Changing a minibinder for UPF0179 protein DRN81_01025

The target is UPF0179 protein DRN81_01025, from the TACK group.

Target sequence: MKTLVSAELTKVGEKFIHAGMANVCKKCRLKKVCMGNLKIGRIYKIVKIYDKIFPCEIYGSVKLAEVEPAPLLIAYPSSKVISNALMTYSQIPCDISDCEYFGYCGKVRGLKEGDKFKIVKVAIEKIRCRKGYDLKLLEVQPIV

Starting binder: GEVVIEAKNVGDNPSYAVDALGSEMKAVAKELDKPKRVAQRFRGRRYEVEAKRVKGEIIAIQRVDGIPVSAYNVDNLRDFLERYVYIQ

Modelled complex:
């Protein structure tokens, strides 16, 4: 899918979260291309950058880019893991904010409750969980 | 010029890296007279949140290794940092 990224961005493979439209973007002629193909709060990976440059009130200038949903690392209950299946994200209830896995577990960015994903690989078969949950760390591919 | 403030390194926990950026940016945003960044290194990459005024509104810009990757208006800087800043 196509979007516009800062013209300073030259690196394919870079990931970003789509934060939605700033108020200054509401009157921008490029709004549809910049915002229309992406969902707010999801993470995308740049797969191609084009040379054509356009003005932007925020970045100064932007380039056309192709992006796709980025793979993510998440903690997930071992009992719910099904290989080669479409799975549904549900947030793990945990508020232990100094846990080394908190950003993958209790406070995941890039997935919303009910989002669908597939497993790319099992990164860690069993992670240390202070609440005693039986969790794997998965690399997942969101299907949004 | 641009003011850059280095946040303390808090280890390899992504949530702490986001919280450290948030704490420093909250202090900086109170007196925003020119563009300011709060930066932190995490797993060999430099993550920044920049605050600046664009047409009278404060825009938060997330940068990775100096390159802007996303931007948003912030009515509440904490909400932006909790929802849209990404470190992994």
């Amino acid at each position: 899918m196509k979007t516009l990224v800062s013209a300073e961005l030259t690196k394919v493979g870079e990931k970003f979260i789509h934060a939605g439209m700033a108020n200054v973007c509401k009157k921008c002629r490029l709004k549809k291309v910049c915002m229309g193909n992406l969902k707010i709060g999801r993470i995308y990976k740049i797969v191609k950058i084009y040379d054509k440059i356009f003005p932007c009130e925020i970045y100064g200038s932007v380039k056309l880019a192709e992006v796709e949903p980025a793979p993510l690392l998440i903690a997930y209950p071992s009992s719910k893991v099904i290989s080669n299946a479409l799975m549904t994200y549900s947030q793990i209830p945990c508020d232990i904010s100094d846990c080394e896995y908190f950003g993958y577990c209790g406070k995941v960015r890039g997935l919303k409750e009910g989002d669908k994903f597939k497993i790319v690989k099992v990164a860690i078969e069993k992670i240390r969980c202070r609440k005693g949950y039986d969790l794997k760390l998965l690399e997942v591919q969101p299907i949004v | 010029g641009e003011v850059v403030i280095e946040a303390k390194n808090v280890g390899d926990n992504p949530s702490y890296a986001v919280d450290a950026l948030g704490s420093e940016m909250k202090a900086v945003a109170k007196e925003l007279d020119k563009p300011k960044r709060v930066a932190q290194r995490f797993r060999g990459r430099r993550y920044e949140v920049e605050a600046k005024r664009v047409k009278g509104e404060i825009i938060a810009i997330q940068r990775v290794d100096g390159i802007p990757v996303s931007a948003y208006n912030v009515d509440n800087l904490r909400d932006f940092l909790e929802r849209y800043v990404y470190i992994q």

All structures and binding outcomes here are computed predictions, not measurements.

Is K55R+V69K an improvement on the template, meaning the best design so far?

Prediction: Yes, an improvement. In a binder loop, Arg55 keeps lysine's salt bridge to target Glu57 and also reaches Val24. On the fifth strand, Lys69 retains valine's contact with target Phe16, adding a salt bridge to Glu14 and a hydrogen bond to the Lys15 backbone. Either change could be responsible, and both enter the template.

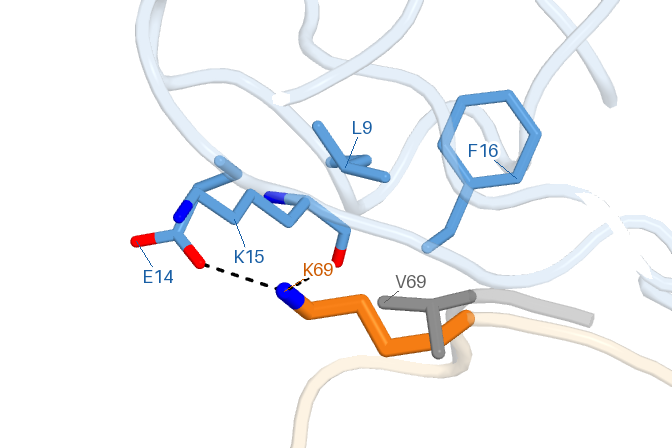
V69K near target Glu14, Lys15 and Phe16, with the old side chain gray, the new orange and target residues blue. Dashes in these pictures mark polar contacts in a single prediction; a bond that most other predictions lack is treated as absent in the text.

True or false: S15A costs the binder some binding.

Prediction: False; modelled binding is retained. This first-helix residue loses its hydroxyl and trades contact with target Phe102 for Ser97. As with every tie, the template stays unchanged.

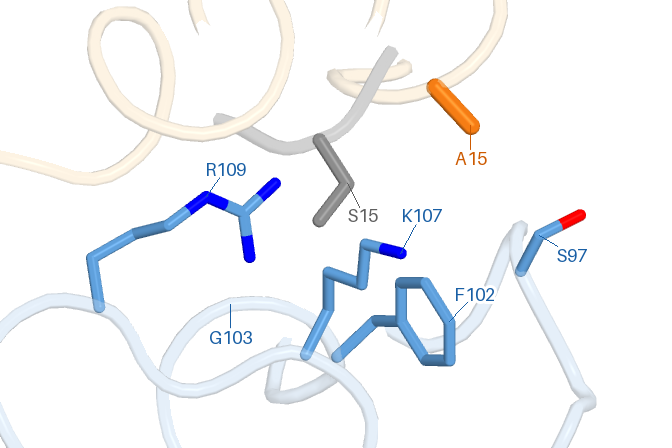
S15A near target Ser97 and Phe102.

True or false: I59T+Q62T strengthens binding.

Prediction: False; computed binding is essentially unchanged, although the binder shifts. On the fourth strand, Thr59, branched like isoleucine, still meets target Ile58. Binder Gln62 only grazes target Ile17, so shortening it probably sacrifices little.

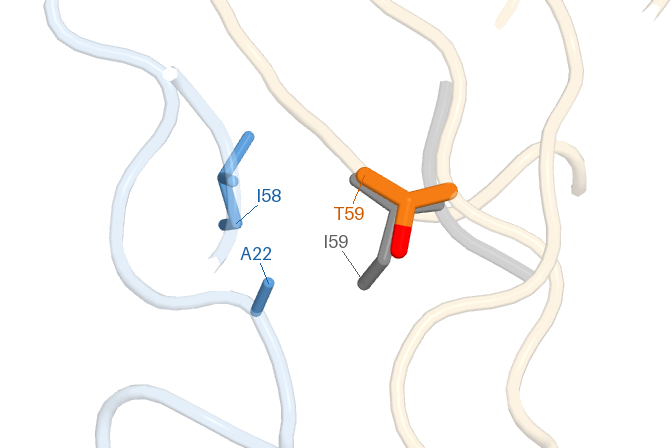
I59T near target Ala22 and Ile58.

After P14V, does the binder bind more or less avidly?

Prediction: Apparently neither. In the first helix, proline skims target Tyr104, while valine skims Gly103 and Arg109. Neither buries much surface, which may explain the tie.

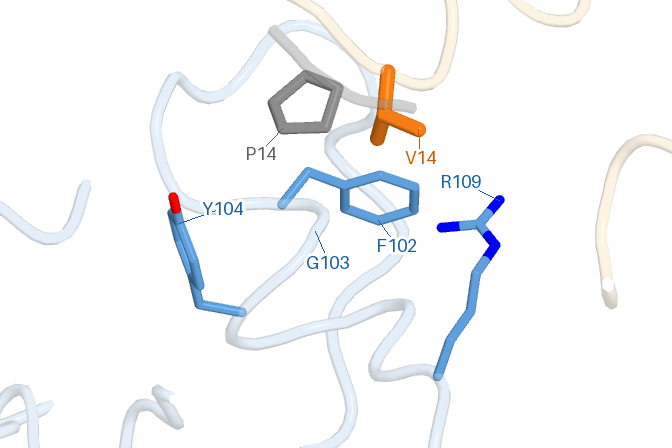
P14V near target Gly103, Tyr104 and Arg109.

Would Y16K+A71V improve on the template?

Prediction: No, roughly equal. In the first helix, Lys16 gives up tyrosine's packing and hydrogen bonds with target Ser97 and Asp98. On the fifth strand, Val71 still meets target Ile58 and Tyr59 but loses alanine's backbone hydrogen bond to Tyr59. New contacts, including a backbone bond between binder Lys69 and target Ile17, may compensate.

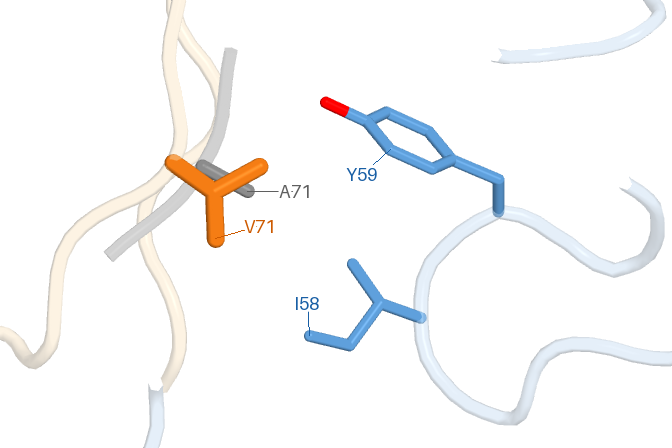
A71V near target Ile58 and Tyr59.

True or false: Q88S sacrifices some binding.

Prediction: True, modelled binding weakens. The binder's terminal Gln88 hydrogen-bonds to the backbone of target Leu73 and rests against Tyr104. Serine makes no lasting contact, probably because it is too short. The template keeps glutamine.

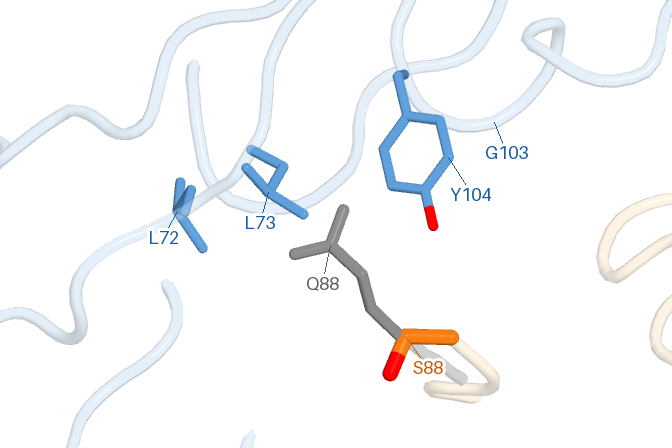
Q88S near target Leu73 and Tyr104.

True or false: E82P tightens binding.

Prediction: False; computed binding gets weaker, so Glu82 stays. Its backbone, in the binder's third helix, hydrogen-bonds to target Arg109, whereas proline only brushes Ile17. The binder shifts, and its Glu57 loses a hydrogen bond to target Asn23. Proline's rigid ring and missing amide hydrogen may distort the helix.

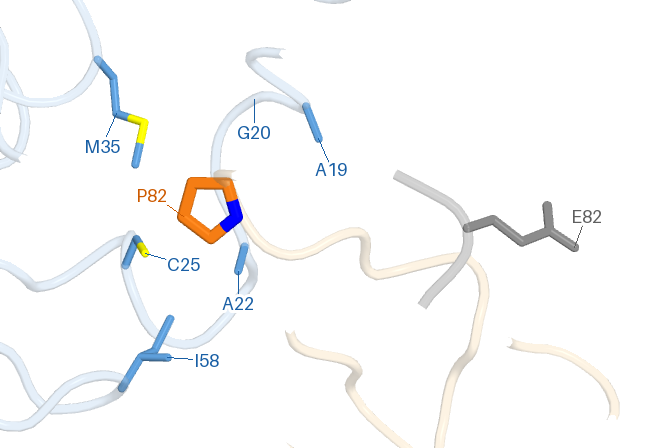
E82P near target Ala19, Gly20 and Ala22, with the old binder laid onto the new pose.

With Y72T, is binding more or less avid?

Prediction: More avid, in the model, and Thr72 joins the template. On the fifth strand, tyrosine lies against target Ala19, which threonine hardly reaches in this mutant. A smaller, branched side chain may suit the strand, but the contacts do not explain the gain.

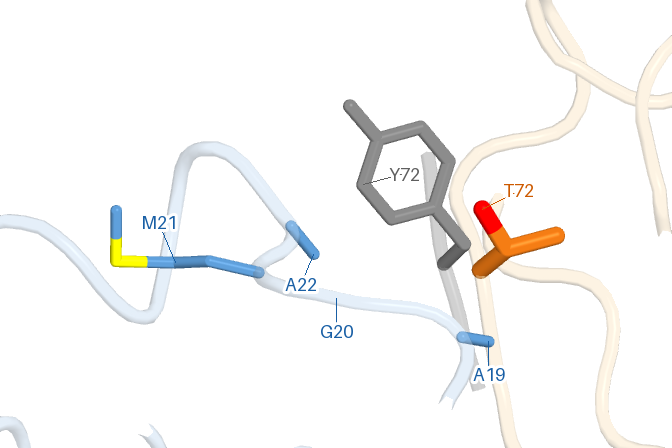
Y72T near target Ala19, Gly20 and Met21.

Does R83I improve on the template?

Prediction: Yes, and it is carried forward. In the third helix, binder Arg83 holds a positive charge close to target Arg109. Isoleucine has no stable partner on the target, so relief of repulsion is the likely benefit. Binder Ser15 also settles against target Ser97 and Phe102, hydrogen-bonding to the Ser97 backbone.

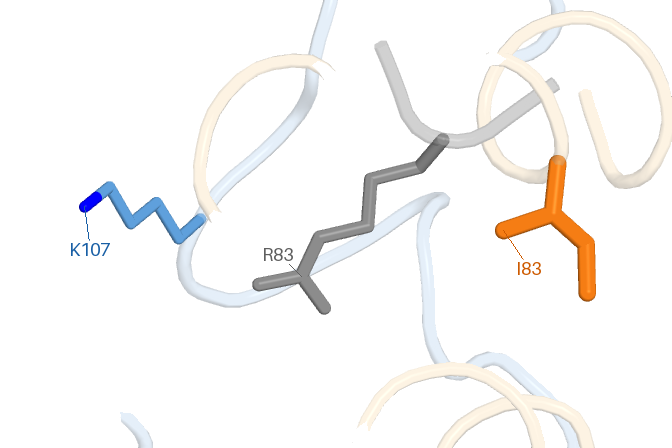
R83I near target Lys107.

True or false: F80L costs some binding.

Prediction: True, computed binding drops, and Phe80 stays. From the binder's second helix, its ring covers target Ile17, Ala19, Ile40 and Gly41. Leucine reaches only Ala19, suggesting that this nonpolar patch needs a broad side chain.

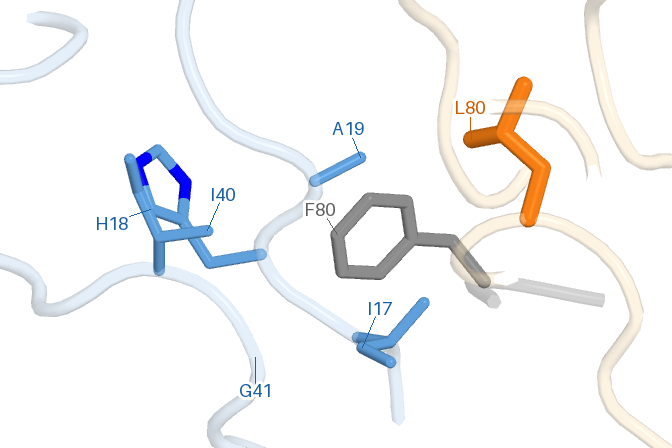
F80L near target Ile17, Ala19, Ile40 and Gly41.

True or false: K69A+Q88T strengthens binding.

Prediction: False; modelled binding is far weaker, and neither change is kept. Binder Ala69 loses the salt bridge to target Glu14 and the hydrogen bond to Lys15. Binder Thr88 loses glutamine's hydrogen bond, which in this template goes to the target's Gly103 backbone. The binder also shifts. Anchors vanish at separate sites, so neither change can be blamed alone.

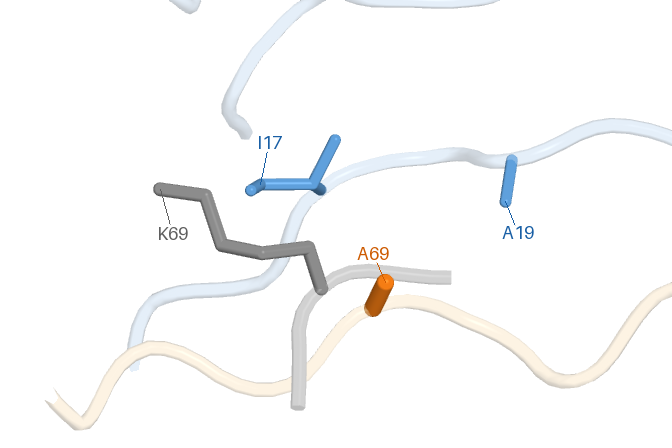
K69A near target Ile17 and Ala19, with the old binder laid onto the new pose.

After F80G, does the binder hold on more or less avidly?

Prediction: Far less avidly, as computed, so the template stands. Glycine abandons the whole patch that phenylalanine covers, and may also loosen the helix. Binder Glu82 loses its hydrogen bond to target Ile17 too. The decline from phenylalanine through leucine to glycine fits a need for nonpolar coverage.

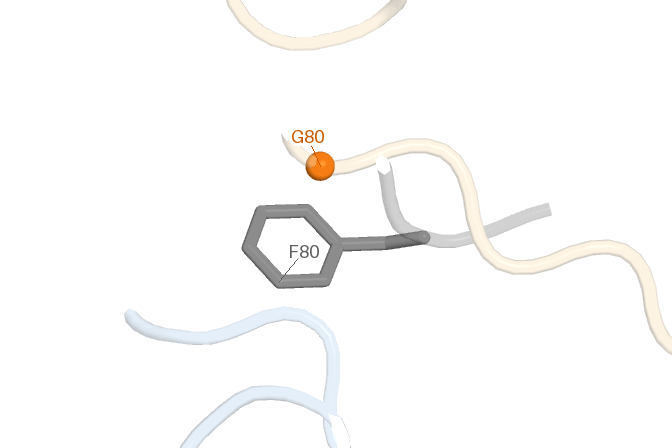
F80G, with the old binder laid onto the new pose and no target residue close enough to draw.

Is P68G an improvement on the template?

Prediction: No, a step backward, and Pro68 stays. On the binder's fifth strand, its ring nestles against target Ser6, Glu8 and Tyr59. Glycine offers only a backbone hydrogen bond to Glu8, apparently too little to offset lost packing and added flexibility.

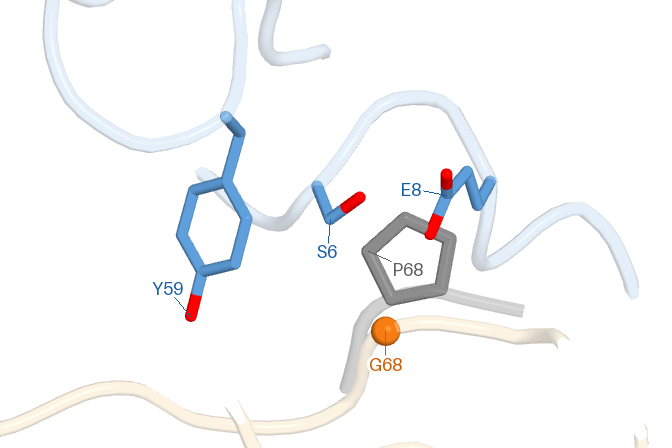
P68G near target Ser6, Glu8 and Tyr59.

True or false: I61V gives up some binding.

Prediction: False; binding is expected to hold. Shortened by a carbon, this fourth-strand side chain leaves target Ile58 but still meets Tyr59, which seems sufficient. The template keeps isoleucine.

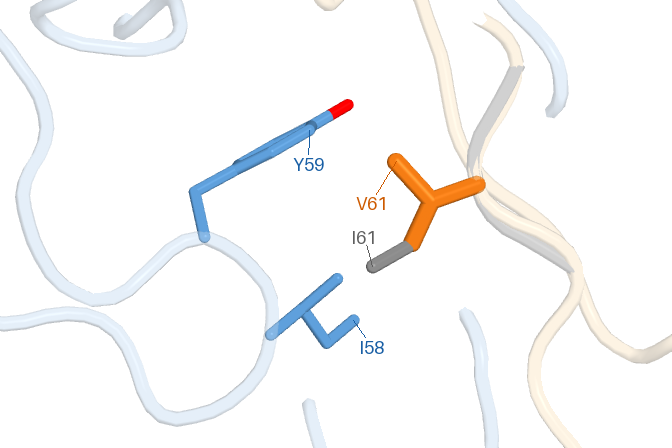
I61V near target Ile58 and Tyr59.

True or false: T72V+F80Y improves binding.

Prediction: False; modelled binding weakens, and the mutant is dropped. Binder Val72 contacts target Ala19, as threonine does in this template. Binder Tyr80 retains target Ile17, Ala19 and Ile40 but loses Gly41. Its hydroxyl may suit that nonpolar patch poorly, though the effects of the two changes cannot be separated.

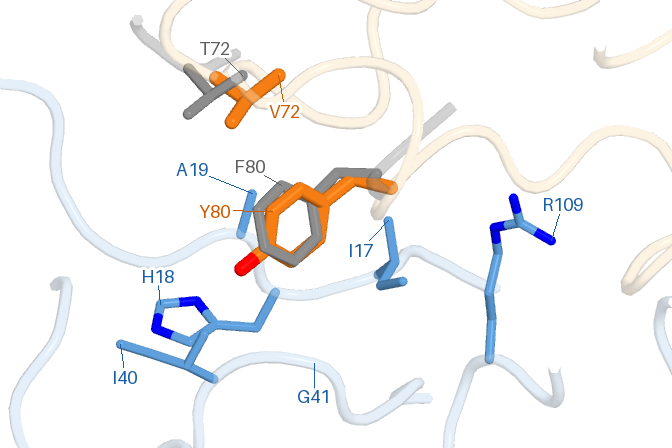
T72V+F80Y near target Ile17, Ala19, Ile40 and Gly41.

After Q88V, is the target bound more or less avidly?

Prediction: Apparently neither; computed binding looks unchanged, and glutamine stays. Valine exchanges the hydrogen bond to target Gly103 for nonpolar contact with Leu72. Considered alongside serine and threonine, this suggests that the binder's end benefits from a lasting contact of either kind.

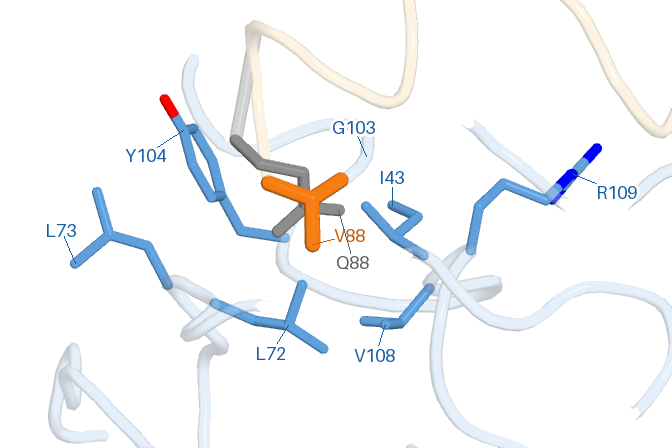
Q88V near target Leu72 and Gly103.

Would E57Y+T72Y improve on the template?

Prediction: No, a large step backward, and neither change is kept. In the template, fourth-strand Glu57 lies against target Ala22 and Asn23 and hydrogen-bonds to the Asn23 and Val24 backbone, while binder Thr72 meets target Ala19. The mutant cannot be placed reliably, so its contacts are unknown. It undoes the favorable Y72T, and a ring at binder position 57 may be a poor substitute for the carboxylate.

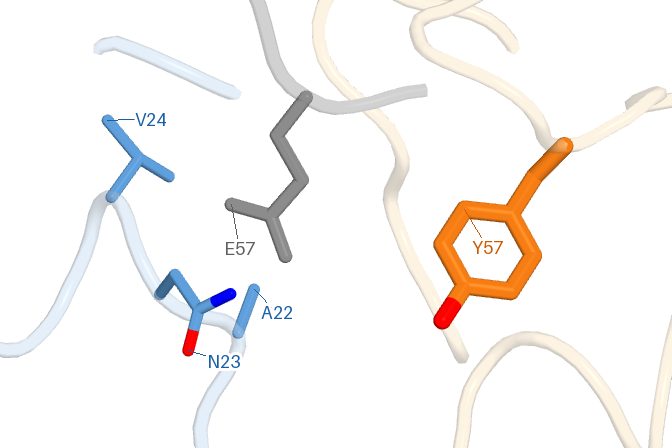
E57Y near target Ala22, Asn23 and Val24, with the mutant laid onto the earlier design's pose.

The best design overall carries K55R+V69K+Y72T+R83I. It is predicted to be far better than the start, with a confidently modelled interface.

Final binder: GEVVIEAKNVGDNPSYAVDALGSEMKAVAKELDKPKRVAQRFRGRRYEVEAKRVRGEIIAIQRVDGIPKSATNVDNLRDFLEIYVYIQ

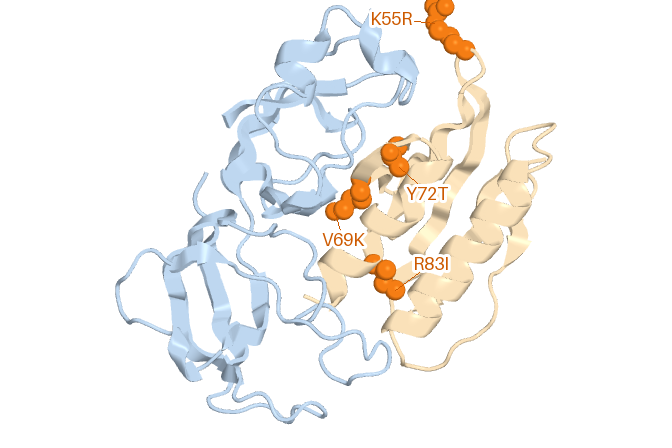
The final complex, with the target pale blue, the binder pale orange and side chains that differ from the start as orange spheres.

What does this target want from a binder? The predictions favor phenylalanine at binder position 80, covering target Ile17, Ala19, Ile40 and Gly41, and proline at 68, against target Ser6, Glu8 and Tyr59. Around these, the favored design pairs binder Arg55 and Lys69, introduced together, with target Glu57 and Glu14, while its own Glu57 bonds to the target backbone at Asn23 and Val24. The predictions also favor threonine over tyrosine at binder position 72, uncharged isoleucine at 83, and a side chain at 88 that stays in contact, such as glutamine or valine.

Binder positions 14, 15, 16, 59, 61, 62 and 71 tolerate the changes tried, some only tested in pairs. The predictions argue against shrinking the binder's Phe80, and against glycine at 68, proline at 82, serine at 88, or a positive charge at 83 beside target Arg109.